Client: Which surface of the target does this nanobody cover?

Consultant: It lies across several strands and an adjoining loop of a TFIIS-type domain-containing protein from Halorubraceae, a patch mixing hydrophobic and charged side chains. All structures and outcomes here are computed, not measured.

Client: Here are the sequences, each numbered sequentially, with no antibody scheme.

Target: MSLSEYTGQTPPGFDTHTRIQRINPHQLWDRRGNTTESCINCQSEIRLSERHLIARLSQSPSGDRVTTRYLCDERCTHEWFEHNG

Starting nanobody: QVQLQESGGGLVQAGGSLRLSCAASGHTSFIDNTGWFRQAPGKEREFVGAIDLIIGITSYADSVKDRFTISRDNAKNTVYLEMNNLKPEDTAVYYCAALEVTIGYGGGYVKVVYWGQGTQVTVSS

Structure prediction before any mutation:
């Protein structure tokens, strides 16, 4: 399953100006930190020092307003796009 | 591929300051993390600090916390290590490294680390 298939799509529940810029694997290098975020799909706690995906969302046509969302894995990514419509 | 080049090393007296640079070239758009490591003679390479280029978080080894600062210049694809209040114990070859995390053919995580060639820092008493 390719994460690149989501680029350019508007995630469910967002207005049409919001588009996926990219989704890719991410991990903080220093594993001693306790930085956490919630998965936008399942709300599970994600430790950013451990395996996860990061989604960058452009919120303007020019692409200069980018926000970040987090996903546990490819399954959560697929579910996010299929179940939030 | 990614190439990393350190610069800014040299000889400095204890208590002094030095700024190292790590310039990245090649396929850098998938590099989310840059880190600094060092290796003193006869010792294993050790973590110094890192910066996450997407979310902006920095972290440091306890031995350099409050003396070293990592920063970046995205326009130049360059990460810096500013070292203050240097001690003889900081003498080492300093390496920058970049981490790429991707999804492999089997769907698992693949981590690739790219290393620079190293720059010598010598702190005299």
């Amino acid at each position: 399953m390719s994460l690149s298939e989501y680029t350019g799509q508007t995630p469910p529940g967002f207005d049409t100006h919001t588009r996926i810029q990219r989704i890719n694997p991410h991990q903080l290098w220093d594993r001693r930190g306790n930085t956490t975020e919630s998965c936008i799909n399942c709300q599970s706690e994600i430790r950013l020092s451990e395996r996860h995906l990061i989604a960058r969302l452009s919120q303007s046509p020019s692409g200069d307003r980018v926000t970040t969302r987090y996903l546990c894995d490819e399954r959560c990514t697929h579910e996010w796009f299929e179940h939030n419509g | 591929q990614v190439q990393l080049q350190e610069s800014g090393g040299g000889l400095v007296q204890a208590g002094g300051s030095l700024r190292l640079s790590c310039a990245a070239s090649g396929h850098t758009s998938f590099i989310d993390n840059t880190g600094w490591f060092r290796q003193a003679p006869g010792k294993e390479r050790e973590f110094v600090g890192a910066i996450d280029l997407i979310i902006g978080i920095t972290s440091y080894a306890d031995s350099v916390k409050d003396r070293f600062t990592i920063s970046r210049d995205n326009a130049k694809n360059t990460v810096y290590l500013e070292m203050n209040n240097l001690k003889p114990e900081d003498t080492a070859v300093y390496y920058c490294a970049a981490l790429e995390v991707t999804i492999g053919y089997g769907g698992g995580y693949v981590k690739v680390v790219y290393w620079g060639q190293g720059t010598q820092v010598t702190v005299s008493s």

What does the mutation A98S do?

Consultant: The binder's Ala98, in CDR3, only grazes target Trp29. Predicted affinity is essentially unchanged, so the starting design remains the current lead. Serine makes the same marginal contact, though binder Asp32 loses its bonds to target Arg22 and Asn24.

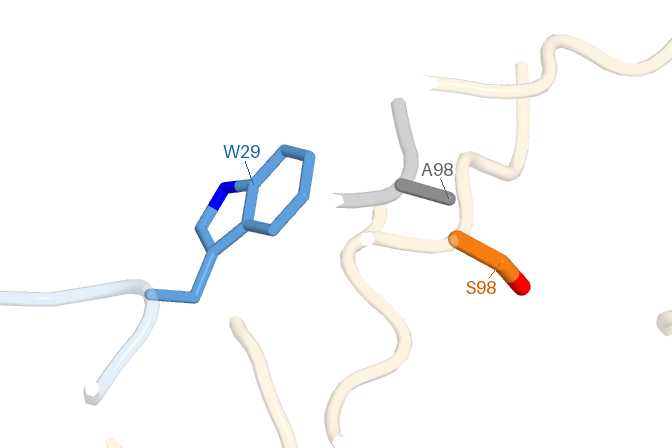
A98S beside target Trp29, with the old side chain gray, the new one orange and the target blue. Only one of the repeated predictions is pictured each time, with dashes for its possible hydrogen bonds; some don't hold up in repeat predictions, and the text doesn't count them.

Client: And V101H/Y109R?

Consultant: Both CDR3 residues rest on target Pro25, and the tyrosine also touches target Arg51 and hydrogen-bonds to the His52 backbone. Computed binding goes up, making this variant the current lead. Histidine reaches target Gln27 as well as Pro25, while arginine forms a salt bridge with target Glu74. That pairing may outweigh the nearby positive charge of Arg51 and some lost polar contacts, but this variant cannot separate the two mutations.

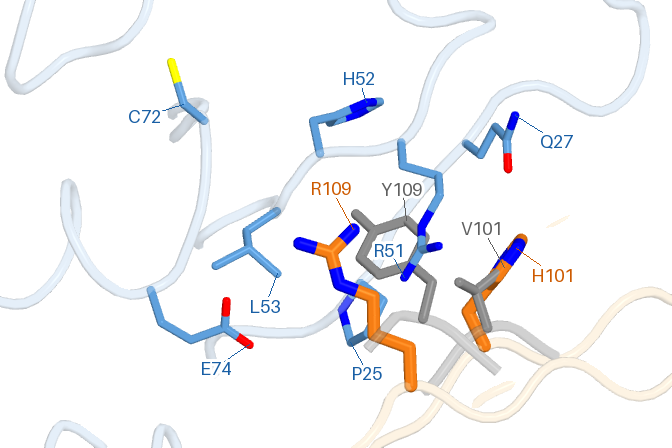
V101H/Y109R with target Pro25, Gln27, Arg51 and Glu74.

Client: How about S29F?

Consultant: Binder Ser29, in CDR1, hydrogen-bonds through its backbone to target Arg22. The prediction hardly moves, and the mutation is not kept. Phenylalanine preserves that bond and leans against the arginine, to no evident benefit.

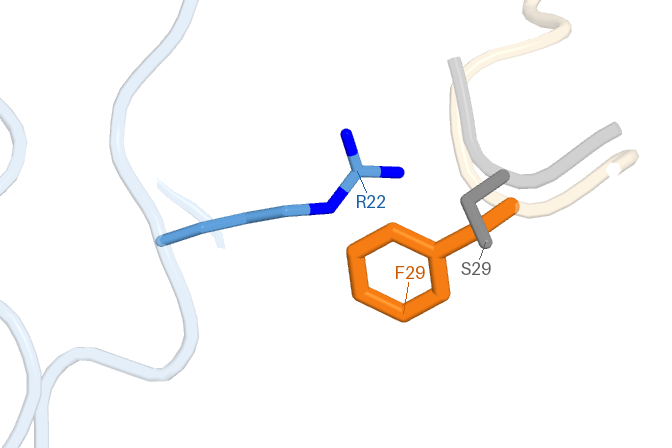
S29F next to target Arg22.

Client: What happens with G35E/S59T?

Consultant: In CDR1, Gly35 brushes target Trp29; in CDR2, Ser59 touches and hydrogen-bonds to target Asp30. Predicted affinity falls sharply, and no reliable complex emerges. Glutamate may crowd the tryptophan, or threonine may disturb the hydrogen bond. The current lead stays.

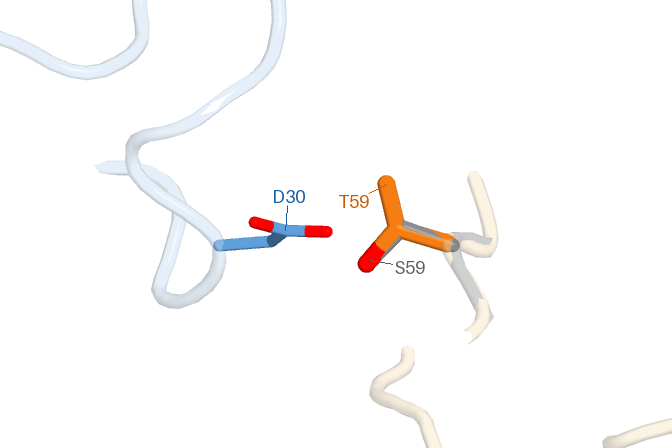
S59T near target Asp30, with the variant overlaid on the earlier design's pose.

Client: And S59P on its own?

Consultant: This replaces the same serine facing target Asp30. The variant is far less likely to bind, by the model, and has no dependable placement. Proline lacks the hydroxyl and restricts the backbone, either of which could explain the loss.

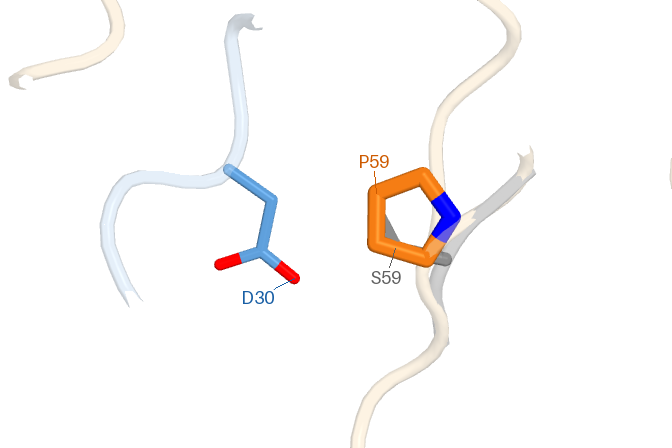
S59P superimposed on the earlier design's pose, beside target Asp30.

Client: What about N33R/K111Y?

Consultant: Binder Asn33, in CDR1, lies against target Trp29 and hydrogen-bonds to the backbone there and at Gln27. Lys111, in CDR3, has no consistent partner in the current lead. The pair comes out far behind in the prediction, with its position unresolved. Arginine may not fit where the amide sits, though the tyrosine could also contribute.

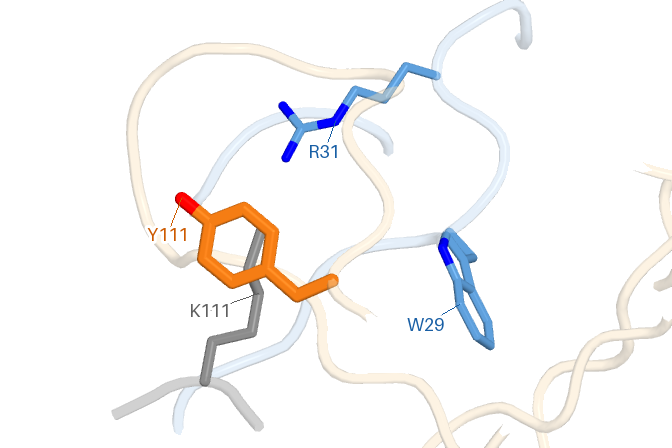
K111Y laid onto the earlier design's pose, with target Trp29 and Arg31.

Client: How does N33P/D52K fare?

Consultant: Besides that asparagine, this changes CDR2's Asp52, which hydrogen-bonds to target His26 and touches Leu28. The modelled interaction gets much weaker, leaving no trustworthy contacts to inspect. Replacing two hydrogen-bonding side chains while reversing a charge is plausibly too disruptive.

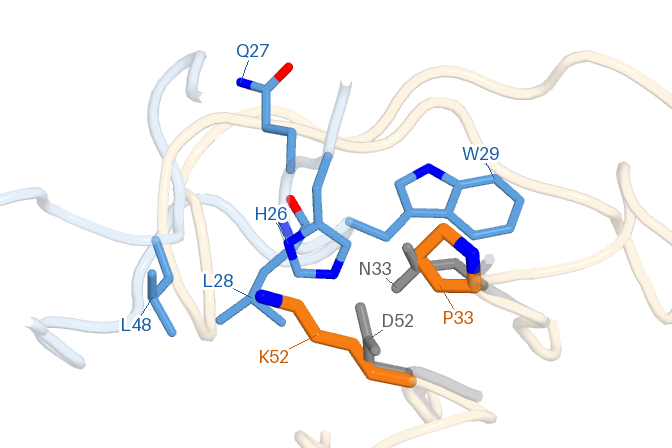
N33P/D52K overlaid on the earlier design's pose, near target His26, Gln27, Leu28 and Trp29.

Client: And N33T alone?

Consultant: Only the asparagine holding the target backbone at Gln27 and Trp29 changes. Computed binding goes down steeply, and the nanobody finds no convincing position. Threonine is shorter and branches near the backbone, so it probably cannot reproduce the amide's hydrogen bonds.

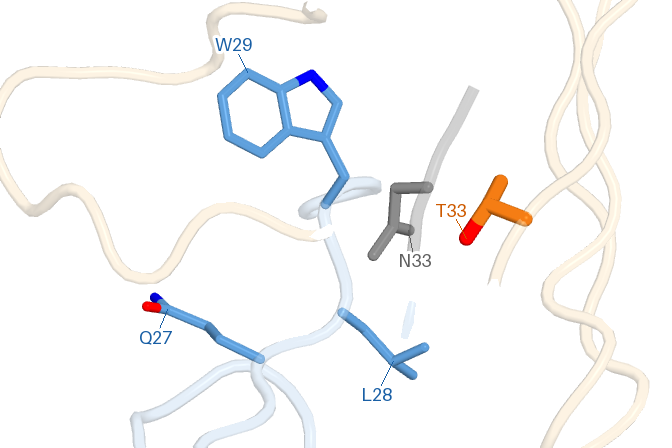
N33T with target Gln27, Leu28 and Trp29.

Client: What comes of I57V/S59Y?

Consultant: In CDR2, Ile57 contacts target Thr35, and Ser59 bonds to target Asp30. Predicted affinity falls a long way, so the current lead still carries only V101H/Y109R. The bound arrangement is uncertain; tyrosine may be too bulky for the serine's place, but the valine's share is unknown.

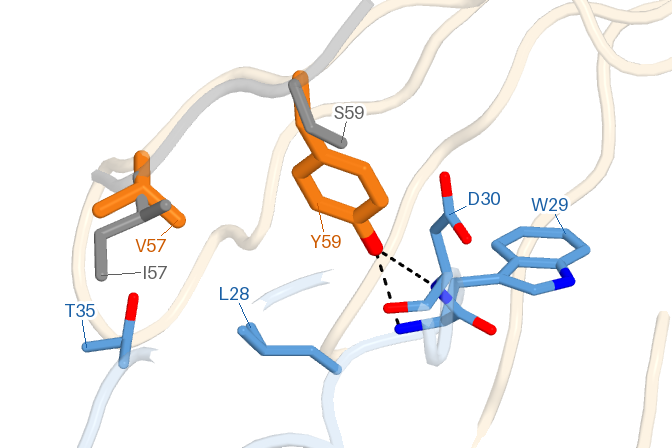
I57V/S59Y with target Leu28, Trp29, Asp30 and Thr35.

Client: What about I103W?

Consultant: Binder Ile103, in CDR3, sits against target Leu3 and Pro25. The modelled interaction gets stronger, and the mutation joins the current lead. Tryptophan keeps both contacts, spreads onto target Asn24, Leu53 and Glu74, and hydrogen-bonds to the target's Ile23 backbone. This partly hydrophobic patch seems to suit a broad ring with a hydrogen-bond donor.

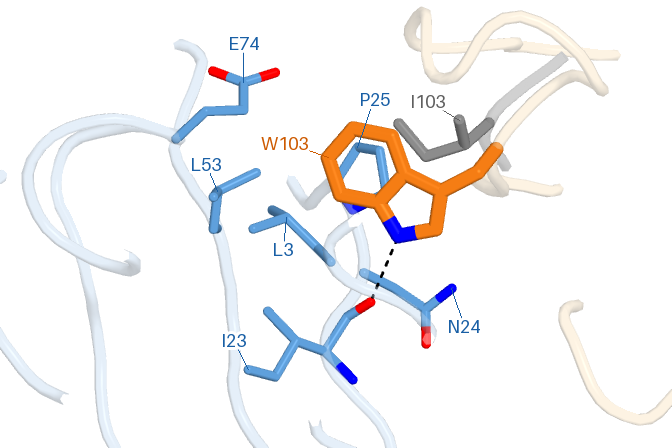
I103W among target Leu3, Ile23, Asn24, Pro25, Leu53 and Glu74.

Client: What does the reversion R109Y do?

Consultant: Binder Arg109 touches target Pro25 and Arg51 and pairs with Glu74. With tyrosine restored, computed binding goes down, so arginine stays. Tyrosine retains the packing but not the salt bridge, which suggests that the charge pair is useful even with Arg51 close by.

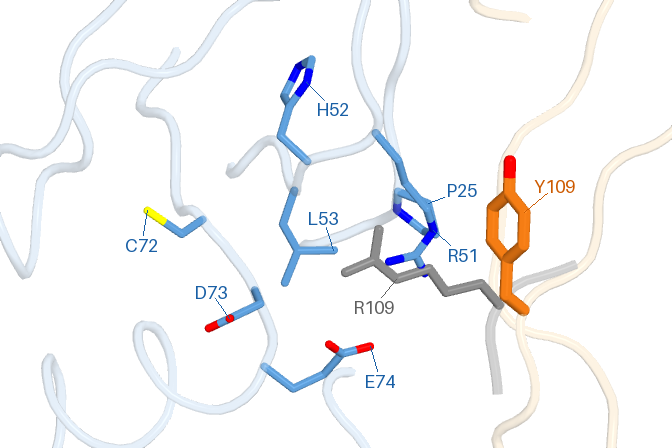
R109Y with target Pro25, Arg51 and Glu74.

Client: And F30L/N33I?

Consultant: In CDR1, Phe30 now lies against target Arg22 and Asn24, while Asn33 holds the backbone of the target loop. By the model, this variant is much less likely to bind, and its placement is unreliable. Isoleucine's side chain cannot hydrogen-bond, a likely cost, although the leucine may matter too.

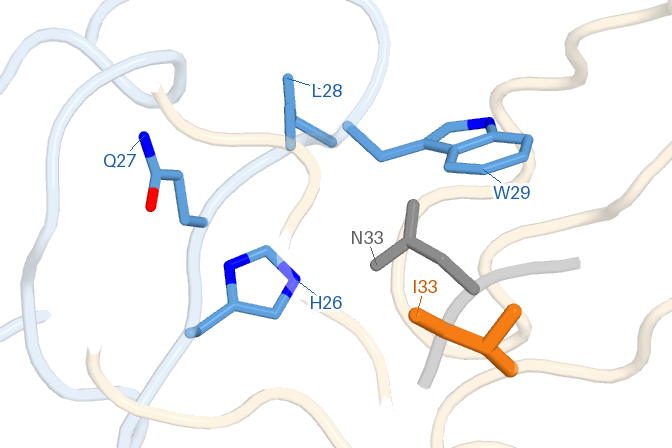
N33I beside target His26, Gln27, Leu28 and Trp29.

Client: How about S29Y/N33Q?

Consultant: Binder Ser29 has its backbone bond to target Arg22, and binder Asn33 its bonds to target Gln27 and Trp29. Predicted affinity rises, and both mutations enter the current lead. Tyrosine adds packing against Arg22; glutamine keeps the bonds to the target backbone and also touches Leu28. Retaining an amide may be what sets glutamine apart from the other replacements there, but neither mutation is tested alone.

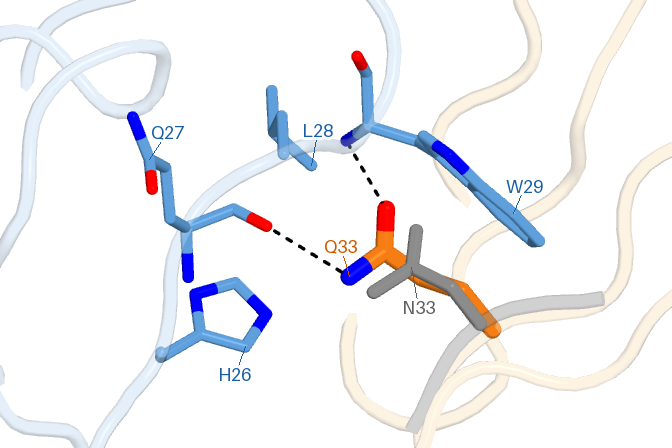
N33Q beside target His26, Gln27, Leu28 and Trp29.

Client: What happens with A97W?

Consultant: Binder Ala97, in CDR3, sits against target Trp29. The variant comes out well behind in the prediction and is dropped. The new ring still touches Trp29, but binder Gln33 loses its packing there, and binder Phe47 shifts from target Asp30 to Trp29. The added bulk appears to upset an already close fit.

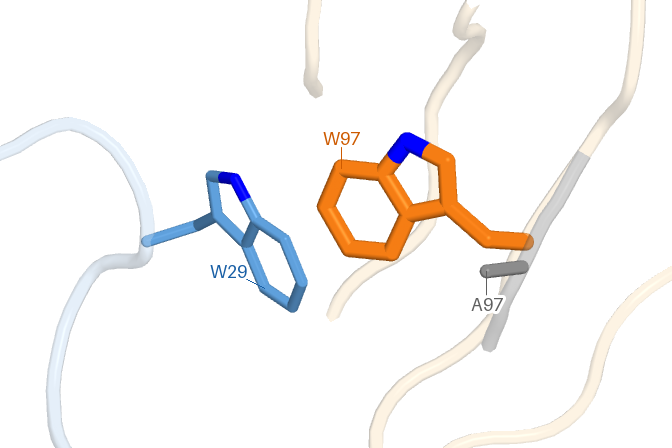
A97W next to target Trp29.

Client: And I55F/A98L?

Consultant: CDR2's Ile55 skims several target residues, including His26, Ile54 and Tyr70, while binder Ala98 grazes target Trp29. Computed binding goes down heavily, with no credible complex. Both replacements are larger, so crowding is possible, but the contacts do not settle the cause.

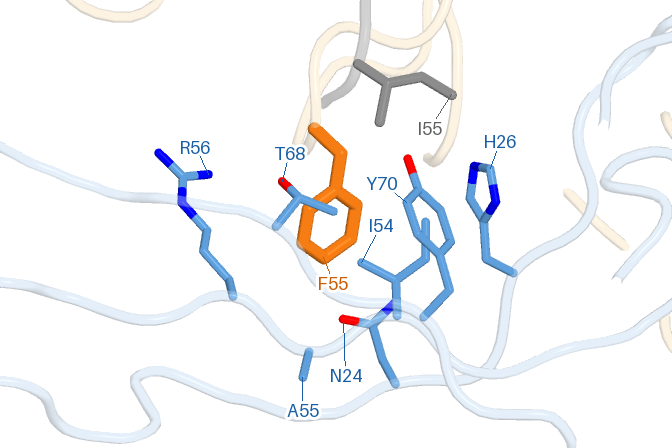
I55F with target His26, Ile54, Thr68 and Tyr70.

Client: What does T34Y do?

Consultant: Binder Thr34, in CDR1, makes only glancing contact with target Trp29. The modelled interaction gets far weaker. Tyrosine engages Trp29 no further, while binder Tyr29 and Trp103 lose their hydrogen bonds to target Arg22 and Ile23, respectively. Other contacts form, so the reason is unclear; the ring may displace the binding loops.

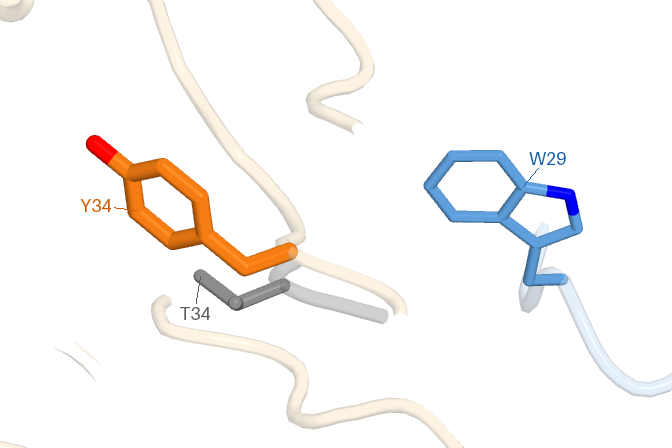
T34Y near target Trp29.

Client: How does G35N/L99A fare?

Consultant: Both binder residues border target Trp29, Gly35 lightly and CDR3's Leu99 with direct packing. Predicted affinity falls greatly, and no firm arrangement emerges. Alanine may remove support from the ring, or asparagine may intrude where glycine leaves room.

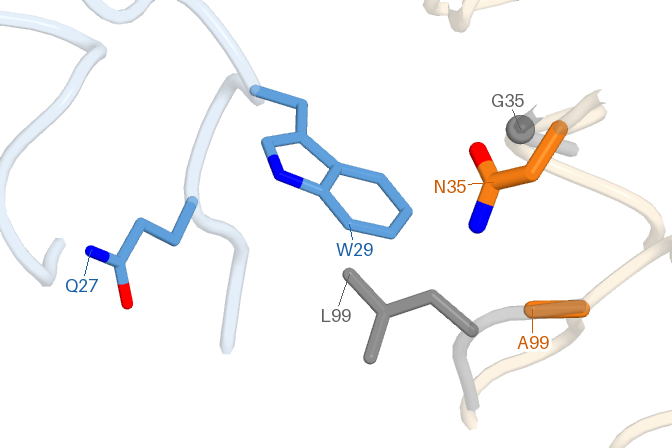
G35N/L99A with target Gln27 and Trp29.

Client: What about F30L/S59P?

Consultant: In the current lead, binder Phe30 only brushes target Arg22 and Asn24, and binder Ser59 still bonds to target Asp30. The prediction puts this variant far behind. Proline touches Asp30 without a hydrogen bond, and the binder's backbone bonds from Tyr60 to target Arg32 and from Tyr29 to target Arg22 disappear. Given its earlier result alone, proline is the likelier cause.

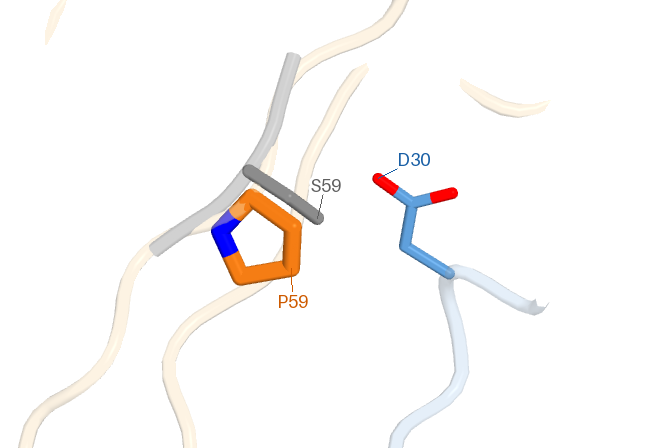
S59P facing target Asp30.

Client: And Y29W?

Consultant: Binder Tyr29 leans on target Arg22 and bonds to it through the backbone. Computed binding holds about level, so tyrosine stays. Tryptophan makes both contacts too, suggesting that the type of ring matters little here.

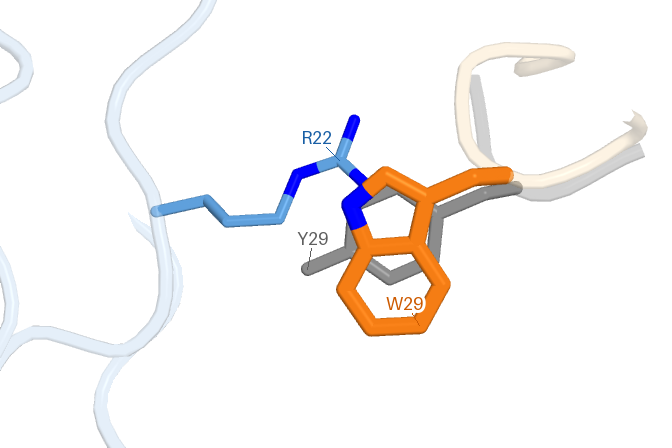
Y29W beside target Arg22.

Client: Which design is best overall?

Consultant: The one carrying S29Y/N33Q/V101H/I103W/Y109R. It comes out far ahead of the start in the prediction, with a confidently modelled interface.

Its sequence: QVQLQESGGGLVQAGGSLRLSCAASGHTYFIDQTGWFRQAPGKEREFVGAIDLIIGITSYADSVKDRFTISRDNAKNTVYLEMNNLKPEDTAVYYCAALEHTWGYGGGRVKVVYWGQGTQVTVSS

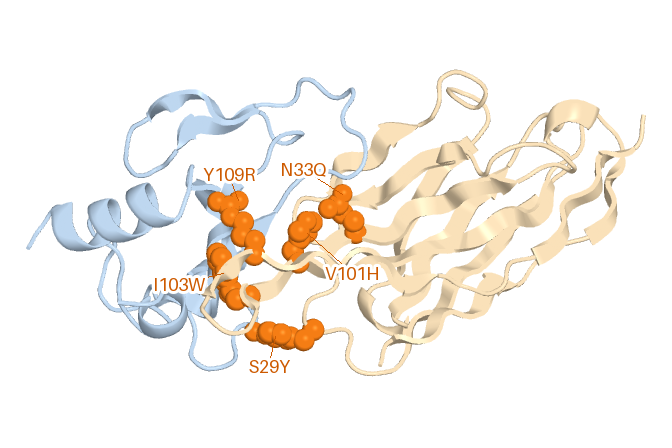
The whole final complex, with the target pale blue, the binder pale orange and side chains that differ from the start as orange spheres.

Client: So what does this target want from a binder?

Consultant: The predictions favor a close fit around target Trp29, supplied by binder Phe37, Ala97, Leu99 and Val113. Alongside, they favor an amide at binder position 33, asparagine or glutamine, to hydrogen-bond to the target loop's backbone.

In CDR3, they favor tryptophan at 103, covering the patch around target Pro25 and bonding to the Ile23 backbone, and arginine at 109, opposite target Glu74. Binder His101 also covers Pro25, though its own contribution is unknown.

Among the polar contacts, they favor a small hydrogen-bond donor, serine, at binder position 59 facing target Asp30. The best design also keeps Asp52 against target His26, and both Asp62 and the Tyr60 backbone against target Arg32. Binder position 29 looks tolerant, probably because its hydrogen bond uses the backbone.

As for what to avoid in the binder, the predictions argue most directly against proline at 59, threonine at 33, and large rings at 34 or 97. Enlarging Gly35 is also suspect, although that evidence comes only from paired mutations.